Scientist: The target is a bacterial DUF1287 domain-containing protein, with this sequence: MKIIILLLCSLQLHANDLVAAAKERLNHWVVYDGAYQKIDYPNGDVDQTKGVCTDVIIRSYRALGVDLQQLVHEDMRQHFTLYPKIWGLTKPDSNIDHRRVPNLETFFARFGTVLSISDQGDDYQPGDLVSWRLTGSGLPHIGIVSDQKAASGNYKIIHNIGFGPQINDMLFAHPIKGHFRFAANTD

The starting design is a 93-residue minibinder: MSLEEIADEVERIEEDYDDINDRYNRMDPGDEAAKRILARELERVMKRAHKAHSQGLLYKVQHPNENFERTKDLFMRLREVLKLIEELAEKLA

Backbone model:
Amino acid sequence: MKIIILLLCSLQLHANDLVAAAKERLNHWVVYDGAYQKIDYPNGDVDQTKGVCTDVIIRSYRALGVDLQQLVHEDMRQHFTLYPKIWGLTKPDSNIDHRRVPNLETFFARFGTVLSISDQGDDYQPGDLVSWRLTGSGLPHIGIVSDQKAASGNYKIIHNIGFGPQINDMLFAHPIKGHFRFAANTD
Amino acid sequence: MSLEEIADEVERIEEDYDDINDRYNRMDPGDEAAKRILARELERVMKRAHKAHSQGLLYKVQHPNENFERTKDLFMRLREVLKLIEELAEKLA
């Protein structure tokens, strides 16, 4: 707790900076690959040409000096029972803790702001984090609300849902599970 | 859902998109009522495409070592048709 509090107190980022970092992800060819890999700690990453949906969020925050691997893993070390028990693990794993959508949802609810889940596009603003459970499969997904509006009037989402990093209008394409803001101040 | 069922739905999505796009290209550019009708039809096709993609992702999770080329083909086709749908939605706005 004390280490995480000190790290979070130094986070004075703007939503614009997060959106810009997320847009930079669009310039990278990334093959969707969820295979387990042992990675460095802290600031570990899988092969830069590979990733899943969480890696868009992780790599965007990393570009801003925020190491979600370390933040999530350290909170899970101290508060493991607060995190989902979906995978049958008895302890945290720094190689994958931060790469799982349900763990990010718990972390952002603990250290970020939980925002409303609604059917009104105006409630979702640039720099927000949104998570889904996909229609037809129930698979978890996560993305970043961009500053570019679609024809629908909703902001486009920056995410990787298996096609590589992309920006498109999919905010309401699937049931929304979570809506968060983390270390991303608005003007 | 079987891979064949997903593939059949992708083909129907592509056909339905082509039909909407052809009708757009034939309509009077100033006909706002026709634009709204096409926009609603396109929205339904878009939701079907997102669902089919989600079902394809689940298929890969359940069958990680099967049908690599066919699933790759379906994902490439879904990516393309979703891109085309979004571009047409901009024109209908």
């Amino acid at each position: 707790m004390k280490i995480i509090i000190l790290l979070l107190c130094s986070l004075q980022l703007h939503a614009n900076d997060l959106v810009a970092a997320a847009k930079e992800r669009l310039n990278h060819w990334v093959v969707y690959d969820g295979a387990y890999q042992k990675i460095d700690y802290p600031n570990g990453d899988v092969d830069q040409t590979k990733g899943v949906c969480t890696d868009v969020i992780i790599r965007s925050y990393r570009a801003l000096g925020v190491d979600l691997q370390q933040l999530v893993h350290e909170d899970m070390r101290q508060h493991f029972t607060l995190y989902p028990k979906i995978w049958g693990l008895t302890k945290p794993d720094s190689n994958i803790d931060h790469r799982r959508v349900p763990n990010l949802e718990t972390f952002f609810a603990r250290f970020g702001t939980v925002l409303s889940i609604s059917d009104q596009g105006d409630d979702y603003q640039p720099g927000d984090l949104v998570s889904w459970r996909l229609t037809g499969s129930g698979l978890p997904h996560i993305g970043i609300v961009s500053d570019q509006k679609a024809a629908s009037g909703n902001y486009k989402i920056i995410h990787n849902i298996g096609f590589g990093p992309q920006i498109n209008d999919m905010l309401f394409a699937h049931p929304i599970k979570g809506h968060f803001r983390f270390a991303a101040n608005t003007d | 859902m079987s891979l064949e069922e997903i593939a059949d739905e992708v083909e129907r999505i592509e056909e339905d998109y082509d039909d909407i796009n052809d009708r757009y290209n034939r309509m009077d550019p100033g006909d706002e009522a026709a634009k709204r009708i096409l926009a609603r039809e396109l929205e339904r096709v878009m939701k079907r495409a997102h669902k089919a993609h989600s079902q394809g992702l689940l298929y890969k999770v359940q069958h990680p070592n099967e049908n690599f080329e066919r699933t790759k083909d379906l994902f490439m086709r879904l990516r393309e048709v979703l891109k085309l749908i979004e571009e047409l939605a901009e024109k209908l706005a």

Where does it sit?

Colleague: Its second and third helices lie against a site made mostly of loops, including target residues T135 to S137 and I161 to F163. None of these binders has been made or tested, so structures and outcomes alike are predictions.

Scientist: How does the first step, L58E with E86D and E90D, compare with the starting design in affinity?

Colleague: It is predicted to fall far short, so the start remains our baseline. Binder L58 originally rests on target S137 and L139, E86 forms a salt bridge with target K156, and E90 is peripheral. The variant cannot be placed reliably. A charge beside the target's leucine may be costly, but no mutation is isolated here.

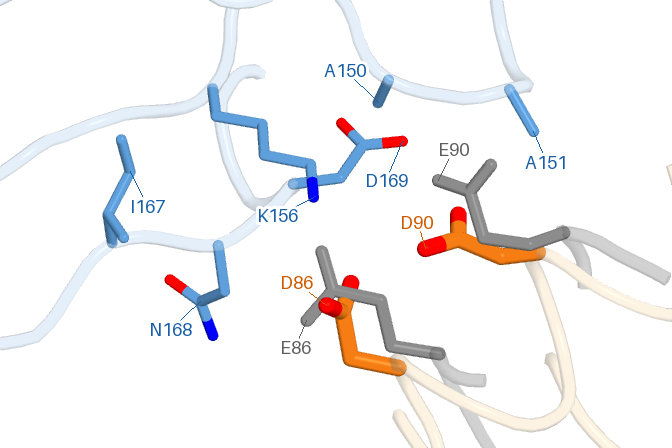
E86D and E90D near target A151, K156, N168 and D169, with old side chains gray, new ones orange and target residues blue. Here and below, any dashes link polar atoms that lie close in one sampled model; the description keeps to bonds found in a majority of the models.

Scientist: Is K60Y predicted to improve on the baseline?

Colleague: Yes, and it is carried forward. The lysine, on helix 2, has no lasting contact, whereas the tyrosine hydrogen-bonds to the backbone of target Y32 and lies against Y32 and F163. Binder L57 also gains target Y32, L139 and I161, though some contacts elsewhere disappear. A ring with a hydroxyl seems well suited to this aromatic patch.

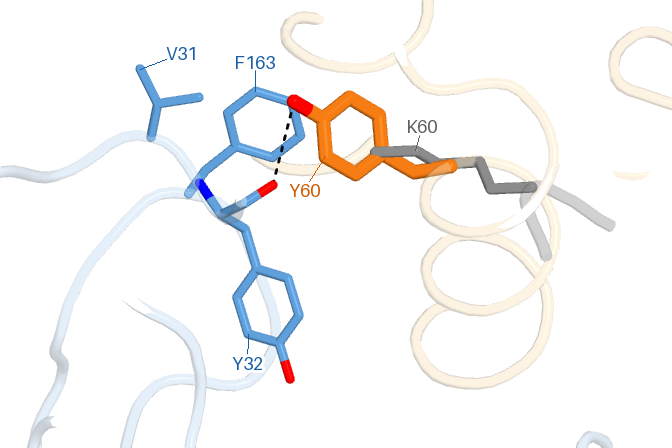
K60Y with target V31, Y32 and F163.

Scientist: Is complex formation favoured or disfavoured by L57M?

Colleague: Disfavoured in the prediction, so leucine stays. Methionine keeps target Y32 and I161 but trades L139 for G162, and binder Y60 and T71 lose target F163. The branched leucine probably fits this hydrophobic spot better than a longer, flexible chain.

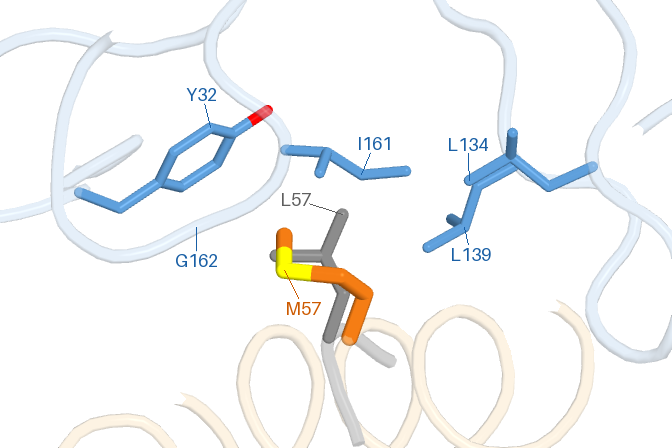
L57M among target Y32, L139, I161 and G162.

Scientist: What would you expect A34M, Q55H and Y59W together to do to binding?

Colleague: Probably weaken it, so they are dropped. All are on helix 2, where positions 34 and 59 make no stable contact before or after, and 55 touches target G136 either way. Binder Y60 loses target F163, and E86 its hydrogen bond to the target's D169 backbone, but the mutated residues' own contacts don't explain why.

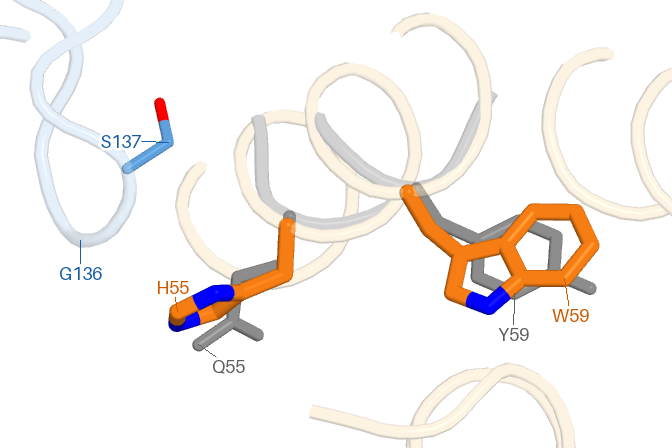
Q55H and Y59W near target G136 and S137.

Scientist: How does F75W compare with the baseline?

Colleague: Its predicted affinity is far lower, and phenylalanine stays. Either ring, on helix 3, meets target G162 and F163. With tryptophan, however, binder Y60 and T71 lose that F163, and R79 loses target Q166. I infer that the larger ring crowds the loop and disturbs the surrounding fit.

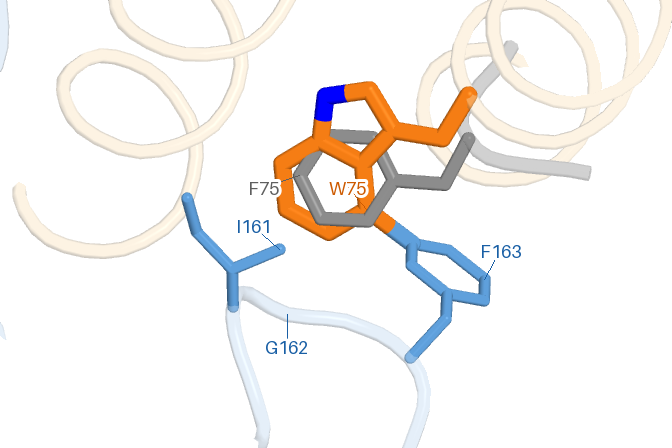
F75W beside target I161, G162 and F163.

Scientist: Is the step combining H53T, Q55H and E80R an improvement?

Colleague: Yes, a predicted improvement, and it becomes the baseline. On helix 2, T53 still touches target I161 but gives up histidine's hydrogen bond to its backbone. Position 55 stays on target G136, which binder K51 loses, and position 80 remains out of steady contact. A compact residue at 53 may fit more easily, but no new contact explains the gain, and no single mutation can take the credit.

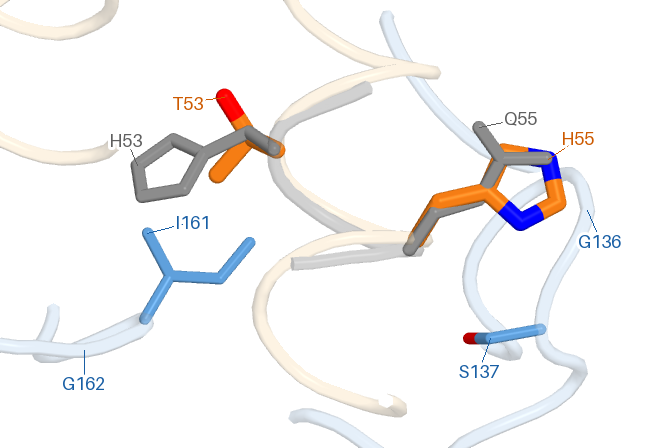
H53T and Q55H with target G136, S137, I161 and G162.

Scientist: Does E43N favour or disfavour the complex?

Colleague: Neither, as modelled, so the baseline stands. This helix 2 position has no persistent contact as glutamate or asparagine, which is probably why removing its charge matters little.

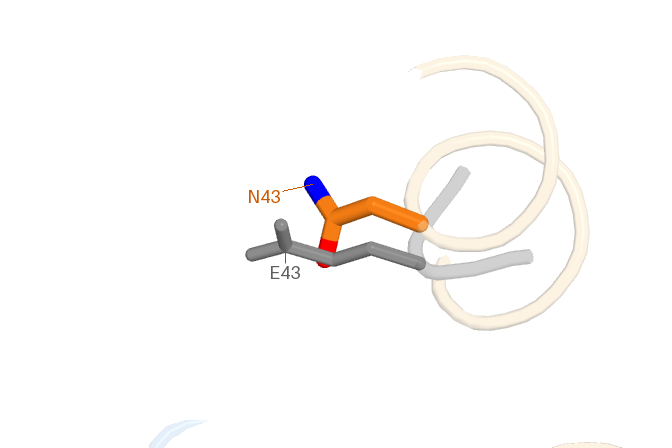
E43N, with no target residue close enough to be drawn.

Scientist: What should H50R, L58F and R79E do to binding strength?

Colleague: I would expect them to weaken it greatly, and they aren't kept. Binder R79, on helix 3, hydrogen-bonds to the backbone of target F163 and P165 and touches Q166; glutamate only leans on F163. Position 50 trades target M170 for a hydrogen bond to the D169 backbone, and 58 keeps its partners. Target F163 loses binder Y60, F68 and T71 while gaining T53 and L78. Glutamate cannot donate arginine's hydrogen bonds, a plausible cause, though the other mutations may contribute.

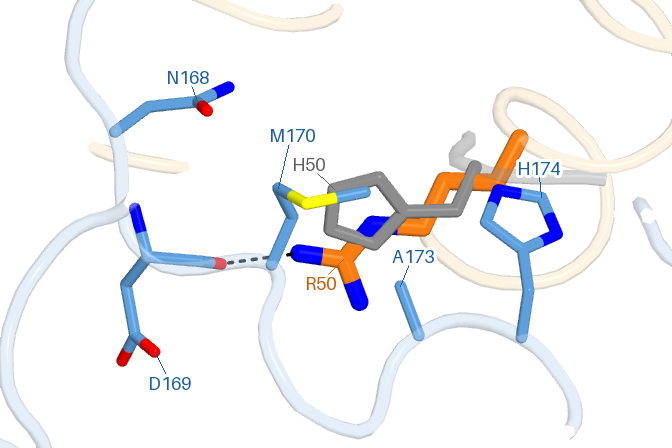
H50R near target D169, M170 and A173.

Scientist: How does E43N with R70Y and T71V measure up?

Colleague: It closely matches the baseline in computed affinity and isn't adopted. Binder positions 43 and 70 stay off the interface. On helix 3, valine touches target F163 as the similarly shaped threonine does, and a new contact between binder V61 and target L139 brings no evident benefit.

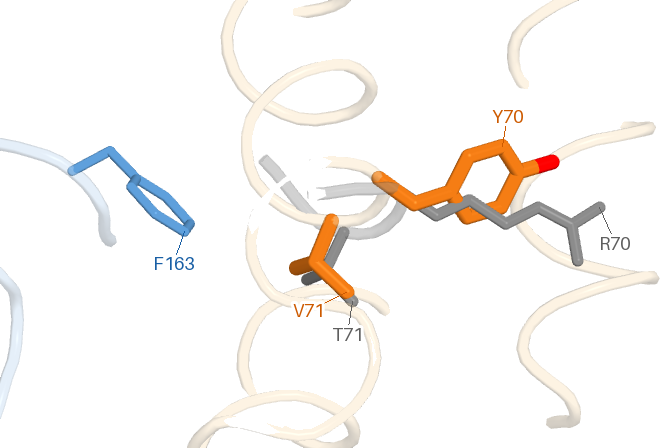
T71V and R70Y with target F163.

Scientist: Are H55Q, T71V and E86D together predicted to be an improvement?

Colleague: No, roughly equal, so the baseline is unchanged. Binder positions 55 and 71 keep target G136 and F163, respectively. The shorter D86, on helix 3, loses the salt bridge to target K156 and the bond to the D169 backbone, only grazing that region. Binder H50 picks up a bond to that backbone and K51 regains target G136, while S54 loses its bond to the target's S137 backbone. Either the salt bridge contributes little or other changes compensate.

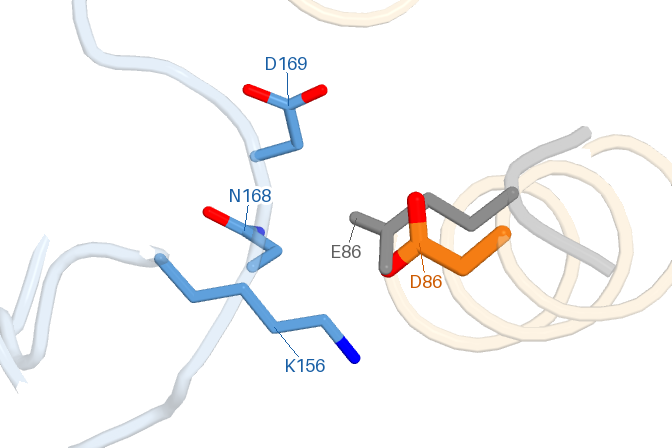
E86D near target K156, N168 and D169.

Scientist: Is complex formation favoured by V61I, F75V and A93G?

Colleague: It is predicted to be strongly disfavoured, and all are discarded. Binder I61 reaches target L139, which valine only skims, and G93 loses a faint contact with target A151. V75 keeps target F163 but loses G162, and binder T71 comes away from F163. Valine may underfill the space that tryptophan seems to overfill, although this step doesn't isolate it.

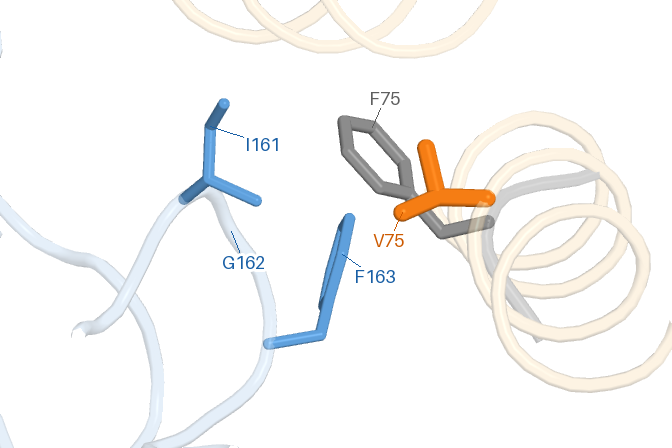
F75V beside target I161, G162 and F163.

Scientist: What do you expect from H50N, T71M and K72I?

Colleague: Probably weaker binding, so the baseline holds. On helix 2, N50 keeps target A173 but loses histidine's contact with M170. Binder positions 71 and 72 both leave target F163, as do Y60 and F68, while T53 and L78 gain it. Rearranged packing around that ring may be the cost, or the smaller residue at 50.

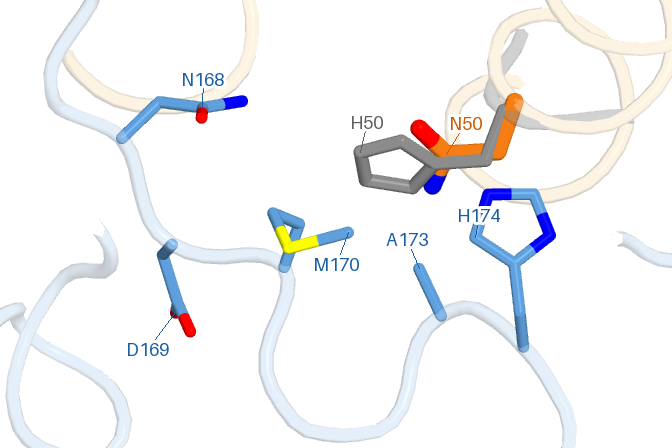
H50N near target M170, A173 and H174.

Scientist: How does T53W compare in affinity?

Colleague: It falls short of the baseline in the prediction, so threonine stays. Tryptophan keeps the contact with target I161 and restores the hydrogen bond to its backbone. Yet binder H50 loses target M170, and Y60 and F68 lose target F163. The bulk seems to cost more than the bond returns, consistent with the earlier gain when histidine is replaced.

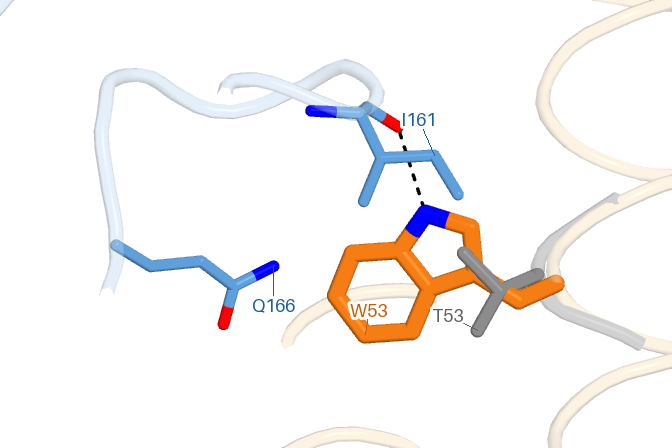
T53W with target I161 and Q166.

Scientist: Is A89M predicted to be an improvement?

Colleague: No, about equal, and alanine stays. Either residue, late in helix 3, merely brushes target A151, so the extra hydrophobic length apparently finds nothing to fill.

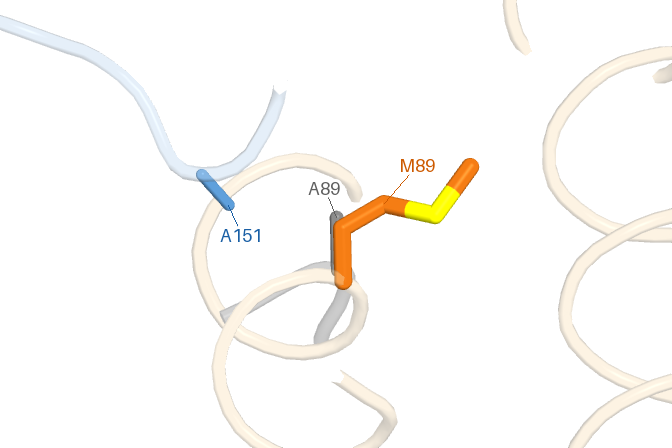
A89M near target A151.

Scientist: Do S54N, L58Y and E86Q favour or disfavour the complex?

Colleague: They heavily disfavour it, as computed, and aren't kept. In the baseline, binder S54 on helix 2 nestles against target L134 and hydrogen-bonds to the T135 and S137 backbone and the S137 side chain. The variant has no trustworthy placement, so its contacts are unknown. Asparagine may be too large there, but the step also enlarges binder L58, beside target L139, and removes the charge facing target K156.

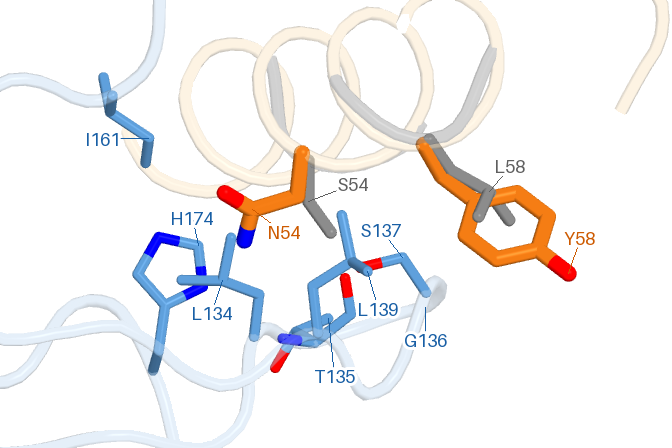
S54N and L58Y laid onto the baseline's pose, near target L134, T135, S137 and L139.

Scientist: What would you expect S54L, F75M and A89W to do to binding?

Colleague: Probably weaken it severely, so they are dropped. Again, no dependable bound arrangement emerges. Leucine lacks serine's hydroxyl for bonding to the target's T135 to S137 loop, methionine removes the ring against target G162 and F163, and tryptophan adds bulk near target A151. I suspect the first two, but can't separate them.

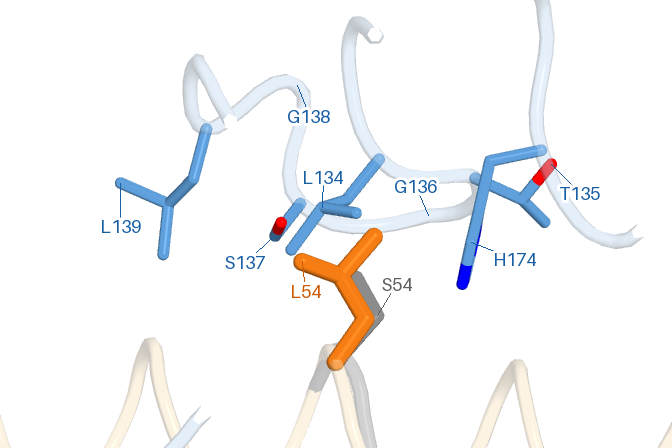
S54L laid onto the baseline's pose, near target L134, T135, G136 and S137.

Scientist: Which design is best overall?

Colleague: The one carrying K60Y, H53T, Q55H and E80R. It is predicted to bind far better than the start, with a confidently modelled interface. Its sequence is: MSLEEIADEVERIEEDYDDINDRYNRMDPGDEAAKRILARELERVMKRAHKATSHGLLYYVQHPNENFERTKDLFMRLRRVLKLIEELAEKLA

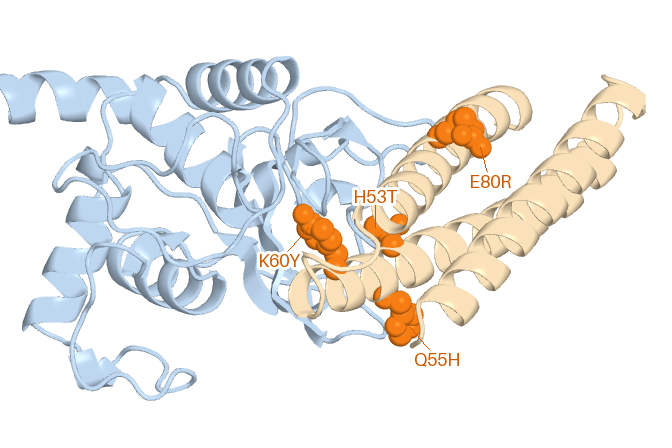
The whole final complex, with the target pale blue, the binder pale orange and side chains that differ from the start as orange spheres.

Scientist: So what does this target want from a binder?

Colleague: The predictions favour close packing around target Y32 and F163. A tyrosine at binder position 60 reaches both and is the only mutation that helps when tried alone; many poorer variants lose its contact with F163. They also favour leucine at binder 57, phenylalanine at 75 and a compact residue such as threonine at 53.

With less certainty, because the mutations come in groups, they favour a small hydrogen-bonding serine at binder 54, leucine at 58, histidine at 50 and an arginine at 79 that bonds to the target's backbone. Binder E86 pairs with target K156 but may be replaceable, and the mutations at 43 and 89 do little on their own. Avoid extra bulk at 53, 54 or 75, loss of the ring at 75, and mutations that pull binder Y60 and helix 3 away from target F163.